# Nanobody binding at the strands and loops of an archaeal OB domain

The binder covers a stretch of β-sheet and the neighbouring loops on an archaeal OB domain-containing protein. Aromatic and aliphatic side chains lie exposed in the middle of this surface, with polar and charged groups around the rim.

Target sequence: MTYQFLRAGEIIRGTIQENGSLKTPLRSNIRNVRLVGLITERIDSENQSLPLSFTFLNLEDGSGSVQVRAFGEKKRQMVEAIKIGDAIMVKGEIGKQEERFYVRPKIARKLSFVDELYNRSRTILSYFLRSI

Starting nanobody (VHH): QVQLQESGGGLVQAGGSLRLSCAASGRTSNIIVMGWFRQAPGKEREFVATVARLEDITVYADFVKGRFTLSRDNAKNMVYLQMNSLKPEDTAVYYCGALGLIRSGGSWELEEYWGQGTQVTVSS

Predicted complex (target, then binder):
């Protein structure tokens, strides 16, 4: 499984194609993405009558924002320790509801300061390599 | 504001089938979960099934045991409950419910919406 390194700003300028993949001004056929950013919002499915577990996060990276939608107990465990203010790396599949883009996480991990710098540099390099 | 309207209820003999429908209207773009509850006379409201709107994740109550199948048509803002092998104890008012993600005062909030219900009666 190969994840494409994208910034949120590229995602939100894209369109979901009929086959379910994302097309942006820079590339097409995107399904699996890797993002790095700060968590600015969190909401959990607690205290609702409808029994379906989820946690939603808002991820911002300076270029834009996308939601991270963790449905089910397994995926909620993955993001359980993530708090507002944390920097994270997320790998997952792109989705869209109306005008809101989101990621269905497969991997989500808190980043230390050093890890964040490293991961942001990898994203910048990925864009540079595509432009040549 | 989201409005939910159930349909498809009625009288059916034991062993029969019914298909319930729930149409969502209004600010449906906020809906993230939809599902069904039921309430028989003199009993507490009982969870039946839920589905995430845009994810392939469905939860069924244990009593369903494969007899009911929840499906959706997101283009029409519909969810359906196919009920097979109906038993007299399935007799109840069936309610459609939805959970929406909204912004209130700059923060995310979850809001519940409920339909008025549709009667299902299963005769012996």
């Amino acid at each position: 499984m190969t994840y494409q390194f994208l910034r949120a700003g590229e995602i939100i300028r894209g369109t979901i194609q009929e086959n379910g993949s994302l097309k942006t001004p820079l590339r097409s056929n995107i399904r699996n993405v890797r993002l790095v950013g700060l968590i600015t919002e969190r909401i959990d499915s607690e205290n609702q009558s409808l029994p379906l577990s989820f946690t939603f996060l808002n991820l911002e990276d300076g270029s834009g924002s996308v939601q991270v939608r963790a449905f089910g107990e397994k995926k909620r465990q993955m993001v359980e320790a993530i708090k507002i203010g944390d920097a994270i790396m997320v790998k997952g599949e792109i989705g869209k509801q109306e005008e809101r883009f989101y990621v269905r996480p497969k991997i989500a991990r808190k980043l230390s300061f050093v890890d964040e710098l490293y991961n942001r540099s990898r994203t910048i390099l990925s864009y540079f390599l595509r432009s040549i | 504001q989201v409005q939910l309207q159930e349909s498809g209820g009625g009288l059916v003999q034991a062993g029969g089938s019914l298909r319930l429908s729930c149409a969502a209207s209004g600010r449906t773009s906020n809906i993230i979960v939809m599902g069904w509850f039921r309430q028989a006379p003199g009993k507490e409201r009982e969870f039946v099934a839920t589905v995430a709107r845009l994810e392939d994740i469905t939860v069924y109550a244990d009593f369903v045991k494969g007899r009911f199948t929840l499906s959706r048509d997101n283009a029409k803002n519909m969810v359906y409950l196919q009920m097979n092998s109906l038993k007299p104890e399935d007799t109840a008012v069936y309610y459609c419910g939805a959970l929406g993600l909204i912004r209130s005062g700059g923060s995310w909030e979850l809001e519940e919406y409920w339909g008025q219900g549709t009667q299902v009666t299963v005769s012996s």

Numbering runs sequentially along each chain and follows no antibody scheme. At the start, the binder's CDR1 lies over target Phe54 and Phe56, CDR2 surrounds target Phe71, CDR3 reaches target Glu41 and Ile43, and the framework meets the target loop around Ser49.

All structures and binding outcomes here come from computation, not experiment. Each round makes one or more swaps in the current lead, the best design so far, and is compared with it.

## CDR2 and the surface around target Phe71

Round 1 makes the swap L54Y in CDR2, where the leucine rests against target Gln97 and Tyr102. The variant is a better predicted binder and becomes the current lead. The tyrosine stays against Gln97 and adds a hydrogen bond to target Glu98, while binder Glu55 settles against Tyr102. A hydroxyl-bearing ring probably suits this polar rim because it offers both surface contact and a hydrogen bond.

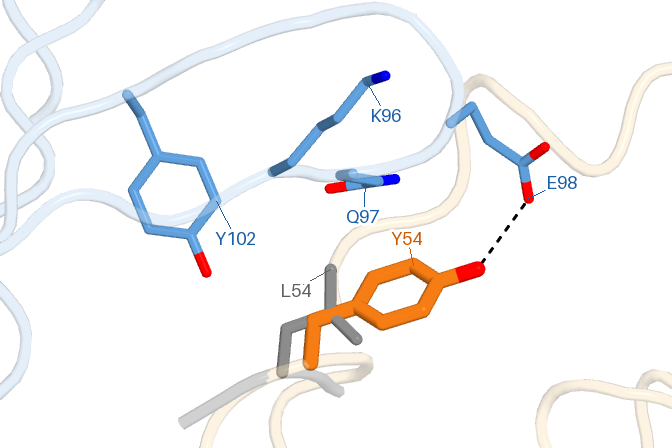
L54Y beside target Lys96, Gln97, Glu98 and Tyr102, with the old side chain gray, the new one orange and target residues blue. Here and below, any dashes link polar atoms that lie close in one sampled model; the description keeps to bonds found in a majority of the models.

Round 2 tries A52G, removing a binder methyl group that touches target Phe71. The predicted effect is strongly negative, so alanine stays. Glycine only grazes target Leu52. The swap may leave a gap, or make CDR2 too flexible to hold its shape.

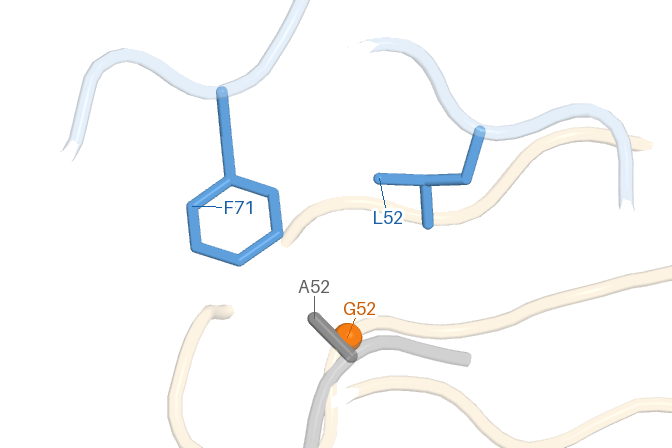
A52G near target Leu52 and Phe71.

Round 3 combines A52Y/E112L. Binder Ala52 touches target Phe71, and Glu112 in CDR3 hydrogen-bonds to the side chain and backbone of target Ser49. The pair is predicted to bind worse and is dropped. The tyrosine contacts target Leu52 and Phe71 and bonds to the backbone of target Ser53, but binder Ile57 loses Phe71. The new leucine cannot replace the bonds to Ser49. Crowding in CDR2 or the lost polar contacts could be responsible.

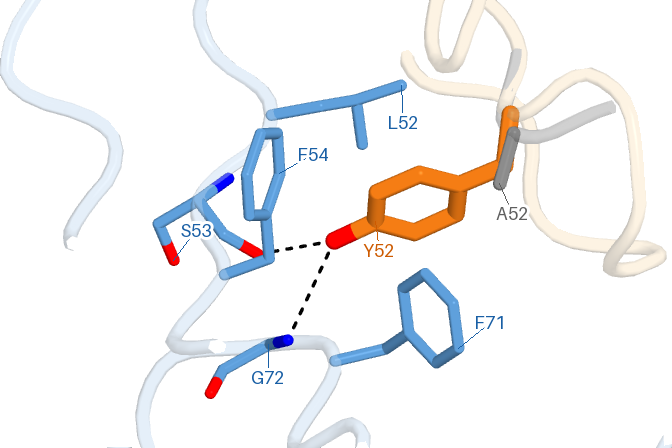
A52Y among target Leu52, Ser53, Phe54 and Phe71.

## The hydrophobic middle and its edges

Round 4 tests I32V/L99I. Ile32 in CDR1 lies on target Phe54 and Phe56, and Leu99 in CDR3 meets target Gln48 and Phe54. Predicted binding is essentially unchanged, and neither swap is kept. Valine still reaches both rings, while isoleucine trades Phe54 for target Leu50, which binder Thr50 loses. These similar side chains seem only to redistribute hydrophobic contact.

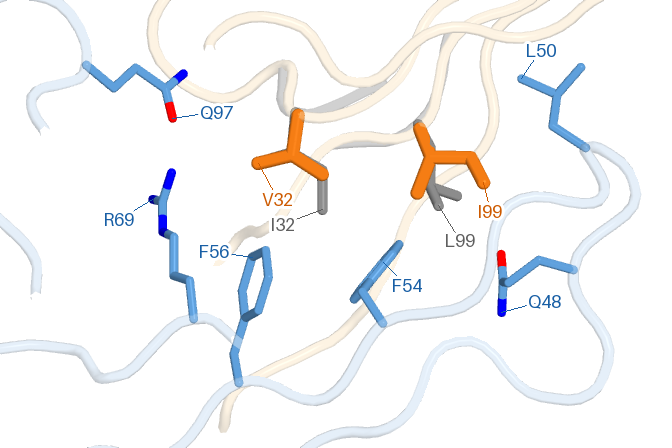
I32V/L99I with target Gln48, Leu50, Phe54 and Phe56.

Round 5 introduces G35P/R103A/L110F. Gly35 in CDR1 has no stable target contact. In CDR3, Arg103 forms a salt bridge with target Glu41, and Leu110 touches target Ile43, Gln48 and Phe54. The predicted effect is neutral, and the current lead stands. The salt bridge disappears, proline reaches target Leu50, and phenylalanine spreads over target Ile43, Asp44, Ser45 and Phe54. Gains may offset losses, though the individual effects cannot be separated.

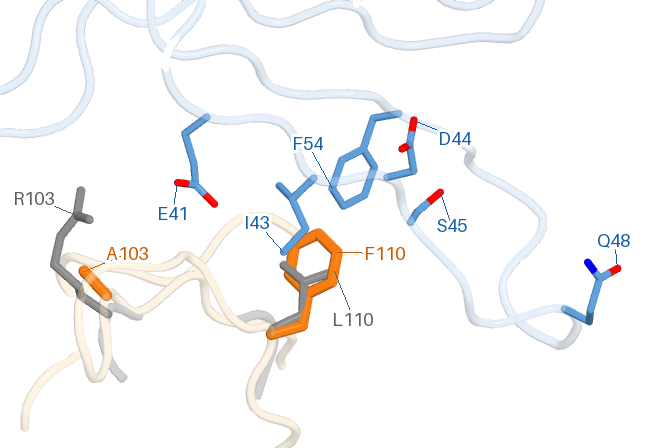
R103A/L110F with target Glu41, Ile43, Asp44, Ser45 and Phe54.

## The polar contacts of CDR2

Round 6 makes T50M/E55M. Binder Thr50 touches target Leu50 and hydrogen-bonds to the backbone of target Pro51. Binder Glu55 lies against target Phe71, with a hydrogen bond to target Tyr102 and a salt bridge to target Arg104. The result is a far poorer predicted binder and is discarded. The nanobody adopts a different pose, with its Met50 on target Phe113 and Leu117 and its Met55 on target Ile124 and Tyr127. Methionine cannot reproduce the original polar bonds, which plausibly help fix the binder's position.

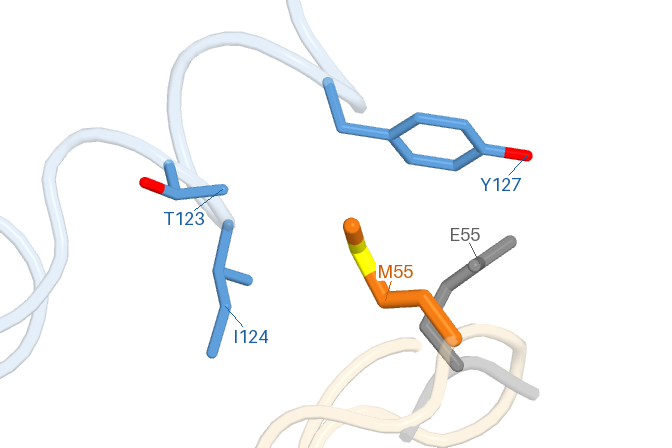
E55M near target Thr123, Ile124 and Tyr127, with the old binder laid onto the new pose.

## Aliphatic side chains around target Phe54

Round 7 tests N30D/I32V/L99I. Asn30 in CDR1 only brushes target Gln97, binder Ile32 covers target Phe54 and Phe56, and binder Leu99 meets target Gln48 and Phe54. The variant is predicted to bind about as well as the current lead and is not adopted. Aspartate finds no lasting partner, valine keeps both rings, and isoleucine touches target Leu50 and Phe54. The aromatic patch stays covered, which may explain the tolerance.

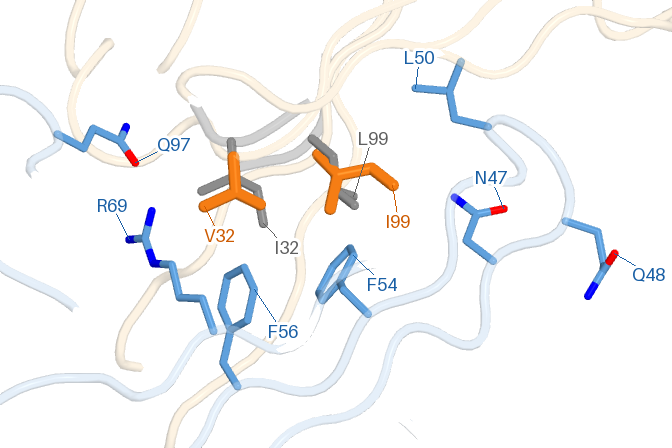
I32V/L99I with target Asn47, Gln48, Leu50, Phe54 and Phe56.

Round 8 makes L110I, at the CDR3 leucine lying against target Ile43, Gln48 and Phe54. Predicted binding holds level, and leucine stays. Isoleucine reaches the same residues, so the position of the side-chain branch appears to matter little here.

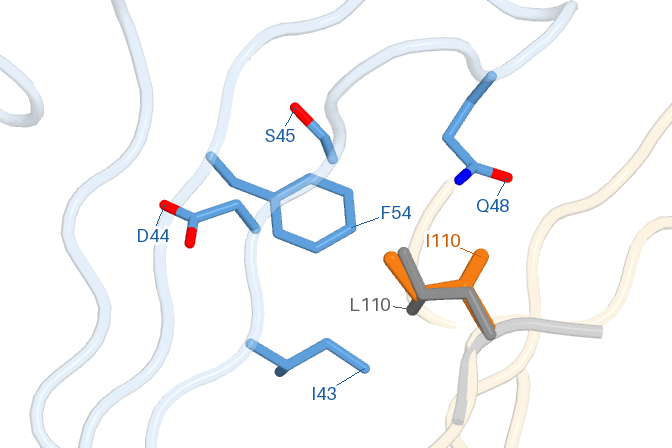
L110I beside target Ile43, Gln48 and Phe54.

## CDR3 along target Glu41 and Ile43

Round 9 tries W108S. The binder's tryptophan hydrogen-bonds to target Glu41 and spans target Ile43, Phe56, Leu57, Asn58 and Gln67. The predicted effect is neutral, and the swap is not carried forward. Serine gives up the broad ring contact but bonds to Glu41 through both backbone and side chain. Those bonds may compensate, or the ring may contribute less than its size suggests.

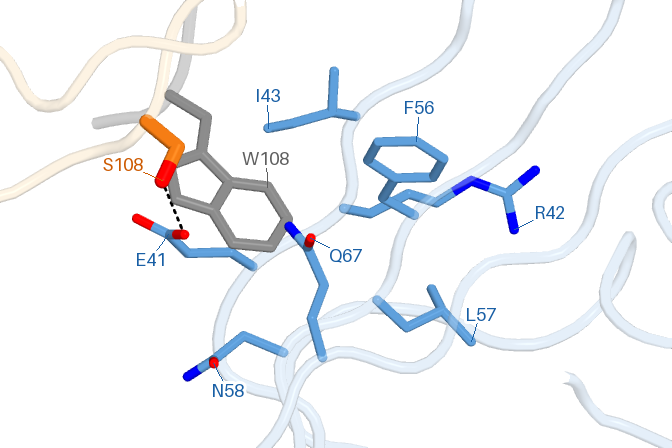
W108S with target Glu41, Ile43, Phe56, Asn58 and Gln67.

Round 10 combines V51I/G106V/L110P. Val51 in CDR2 skims target Leu52, Gly106 in CDR3 skims target Glu41, and binder Leu110 sits on target Ile43, Gln48 and Phe54. This is a poorer predicted binder and is set aside. The isoleucine and valine remain marginal, while proline has no steady hold on the target. Binder Leu101 also loses Ile43, and binder Trp108 shifts off target Phe56. Proline may both remove useful contact and distort CDR3, although it is not tested alone.

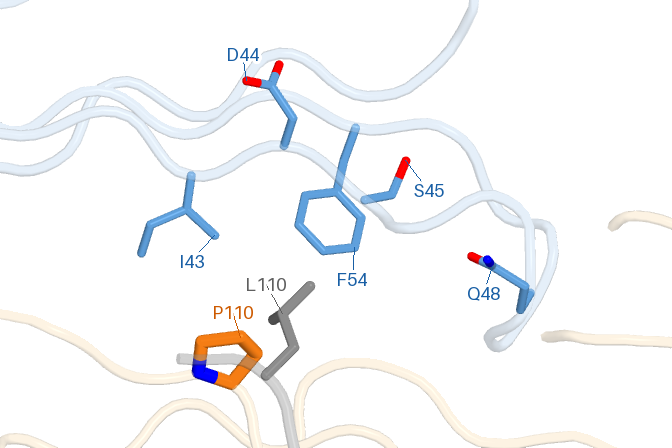
L110P near target Ile43, Gln48 and Phe54.

## CDR1 and CDR2 over the aromatic patch

Round 11 introduces S29Y/I32Q/E55D. Binder Ser29 touches target Glu98 and makes a backbone hydrogen bond to target Gln97. Binder Ile32 covers target Phe54 and Phe56, and binder Glu55 engages target Phe71, Tyr102 and Arg104. The variant is predicted to bind much worse and is dropped. Tyrosine preserves the serine's contacts, but glutamine puts a polar amide against the phenylalanines. The shorter aspartate loses Tyr102 and forms its salt bridge with target Lys75 instead of Arg104, and binder Tyr54 loses its bond to Glu98. Both amide burial and the disturbed polar network are plausible costs.

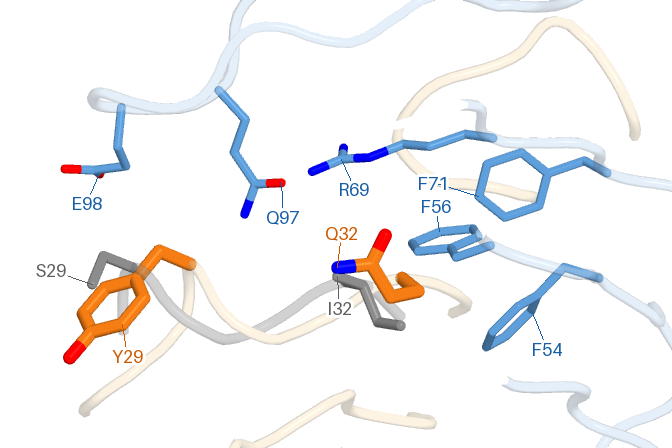
S29Y/I32Q with target Phe54, Phe56, Phe71, Gln97 and Glu98.

## CDR3 between target Gln67 and the Ser49 loop

Round 12 makes L101N/S107R/E112T. Binder Leu101 rests on target Ile43 and Phe56, binder Ser107 grazes target Glu41, and binder Glu112 hydrogen-bonds to target Ser49. The predicted effect is positive, and all three swaps join L54Y in the current lead. Asparagine keeps Phe56 and adds a hydrogen bond to target Gln67. Arginine makes only glancing contact with Glu41, and threonine has no steady partner. Binder Trp108 leaves target Phe56 and Leu57, gaining target Arg100 and a backbone bond to Glu41. The new polar bonds may explain the gain, but no single swap can be credited.

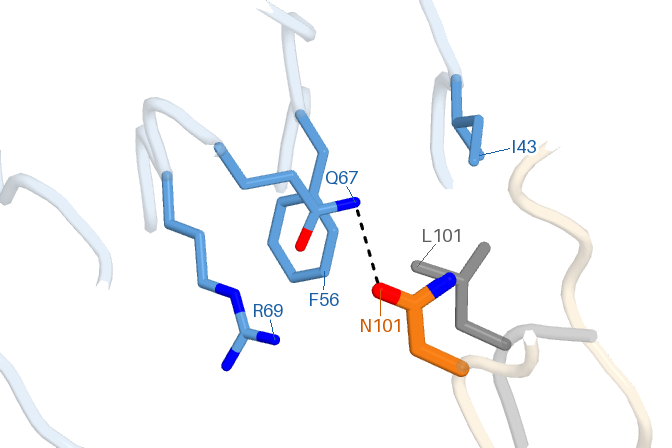
L101N among target Ile43, Phe56, Gln67 and Arg69.

Round 13 tests L99I alone, where the binder's leucine now touches target Phe54. The variant is an equivalent predicted binder and is not kept. Isoleucine moves to target Gln48 and Leu50, apparently an even exchange.

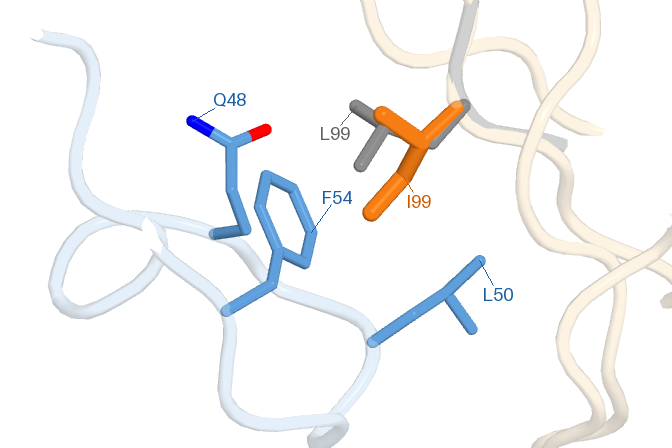
L99I with target Gln48, Leu50 and Phe54.

## Binder loops facing target Phe71 and Glu41

Round 14 pairs A52N/R107G. In the current lead, binder Ala52 only brushes target Leu52, and binder Arg107 is at the edge of contact with target Glu41. The pair is predicted to bind far worse and is rejected. Asparagine reaches target Phe71 and glycine stays marginal, while binder Tyr54 loses a backbone bond to target Tyr102 and binder Trp108 loses target Gln67. Either swap could be unsettling its own loop.

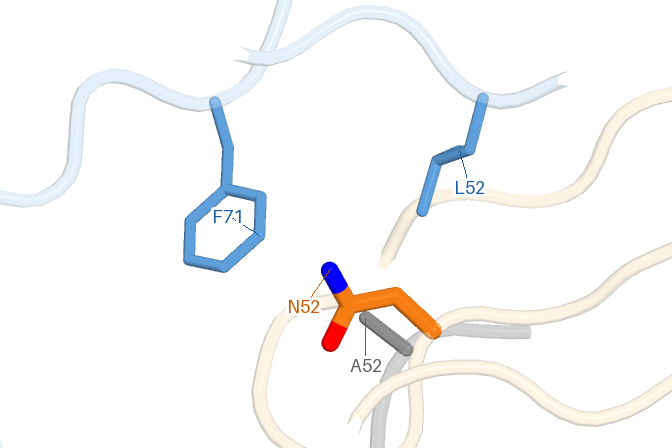
A52N near target Leu52 and Phe71.

Round 15 tries W108R. The binder's tryptophan now lies against target Asn58, Gln67 and Arg100, with its backbone bonded to target Glu41. The predicted effect is negative, so tryptophan stays. Arginine forms a salt bridge with Glu41, hydrogen-bonds to Asn58 and touches target Ile43, but it also brings positive charge close to Arg100. Since serine is tolerated here in an earlier lead, repulsion is a likelier cause than loss of the ring alone.

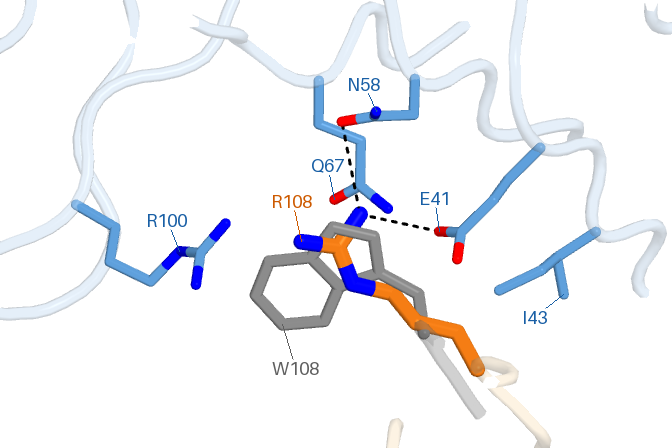
W108R with target Glu41, Ile43, Asn58, Gln67 and Arg100.

## The base of CDR3 and neighbouring CDR2

Round 16 makes L99I/G100L. Binder Leu99 touches target Phe54, while binder Gly100 has no stable target contact. The variant is a better predicted binder, and both swaps enter the current lead. Isoleucine meets target Asn47 and Leu50, binder Thr112 gains a hydrogen bond to Asn47, and binder Thr50 reaches target Leu52. Because L99I alone is neutral, the gain points to G100L or to the pairing. The new leucine has no lasting target contact to explain this, though it may restrain the shape of CDR3.

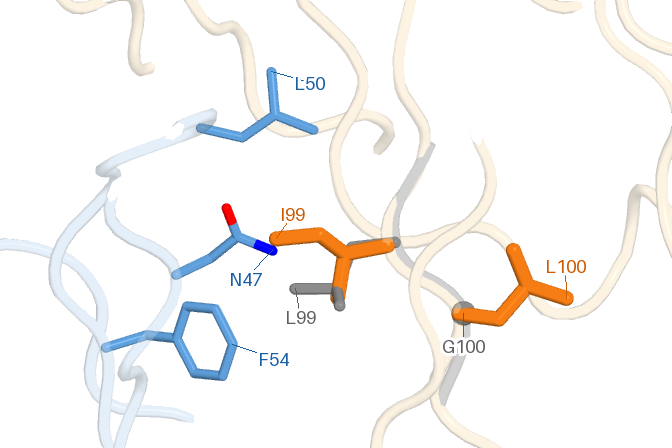
L99I/G100L with target Asn47, Leu50 and Phe54.

Round 17 tests A52P/G97L. Binder Ala52 is again against target Phe71, and Gly97 in CDR3 skims target Leu50. The result is a much poorer predicted binder, and the current lead stands. Proline touches target Leu52 and Phe71, and leucine finds no steady partner. Binder Tyr54 and Glu55 both lose hydrogen bonds to target Tyr102, suggesting that proline reshapes CDR2, although G97L may share the cost.

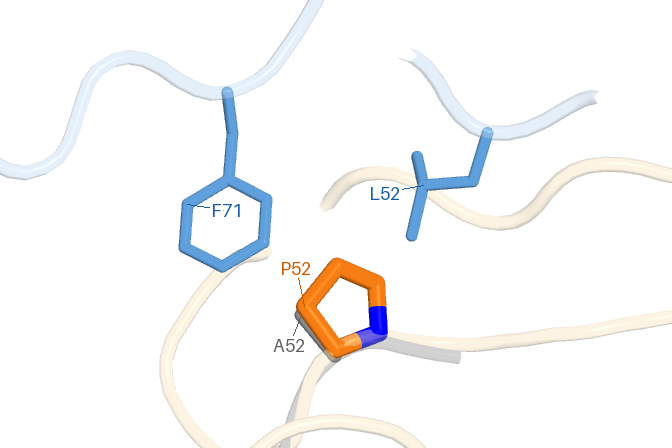
A52P near target Leu52 and Phe71.

## The whole interface

The best design overall is the lead from round 16, carrying L54Y/L99I/G100L/L101N/S107R/E112T. It is predicted to bind far better than the starting nanobody, and its interface is modelled with confidence.

Final sequence: QVQLQESGGGLVQAGGSLRLSCAASGRTSNIIVMGWFRQAPGKEREFVATVARYEDITVYADFVKGRFTLSRDNAKNMVYLQMNSLKPEDTAVYYCGAILNIRSGGRWELETYWGQGTQVTVSS

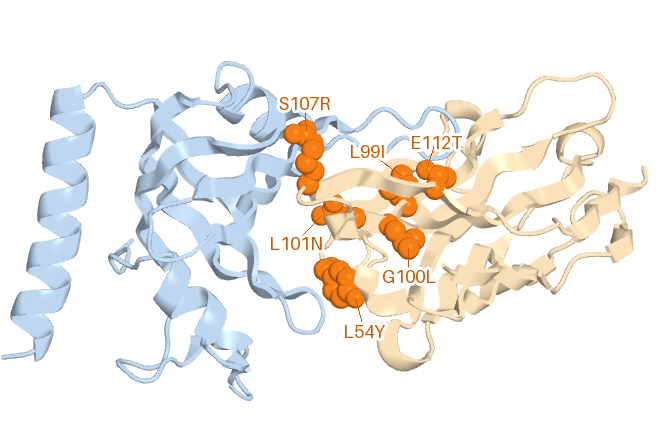
The final complex, with the target pale blue, the binder pale orange and side chains that differ from the start as orange spheres.

The predictions favor a hydrophobic middle with well-placed polar bonds around it. Aliphatic side chains at binder positions 32 and 110 cover target Phe54, Phe56 and Ile43, with valine tolerated at 32 and isoleucine at 110. In CDR2, the favored set is a small alanine at 52, a tyrosine at 54 bonding to target Glu98, and a glutamate at 55 long enough to bond with target Tyr102 and Arg104. In CDR3, the predictions favor two groups of swaps: L101N/S107R/E112T, which places an amide by target Gln67, and L99I/G100L beside the target's Asn47 loop.

The clearest binder changes to avoid are glycine at 52 and arginine at 108, near target Arg100. Every other replacement tried for binder Ala52 also belongs to a poorer predicted binder. On the evidence of combined swaps only, the predictions likewise disfavor glutamine at 32, proline at 110, aspartate at 55, and methionines in place of the polar side chains at 50 and 55.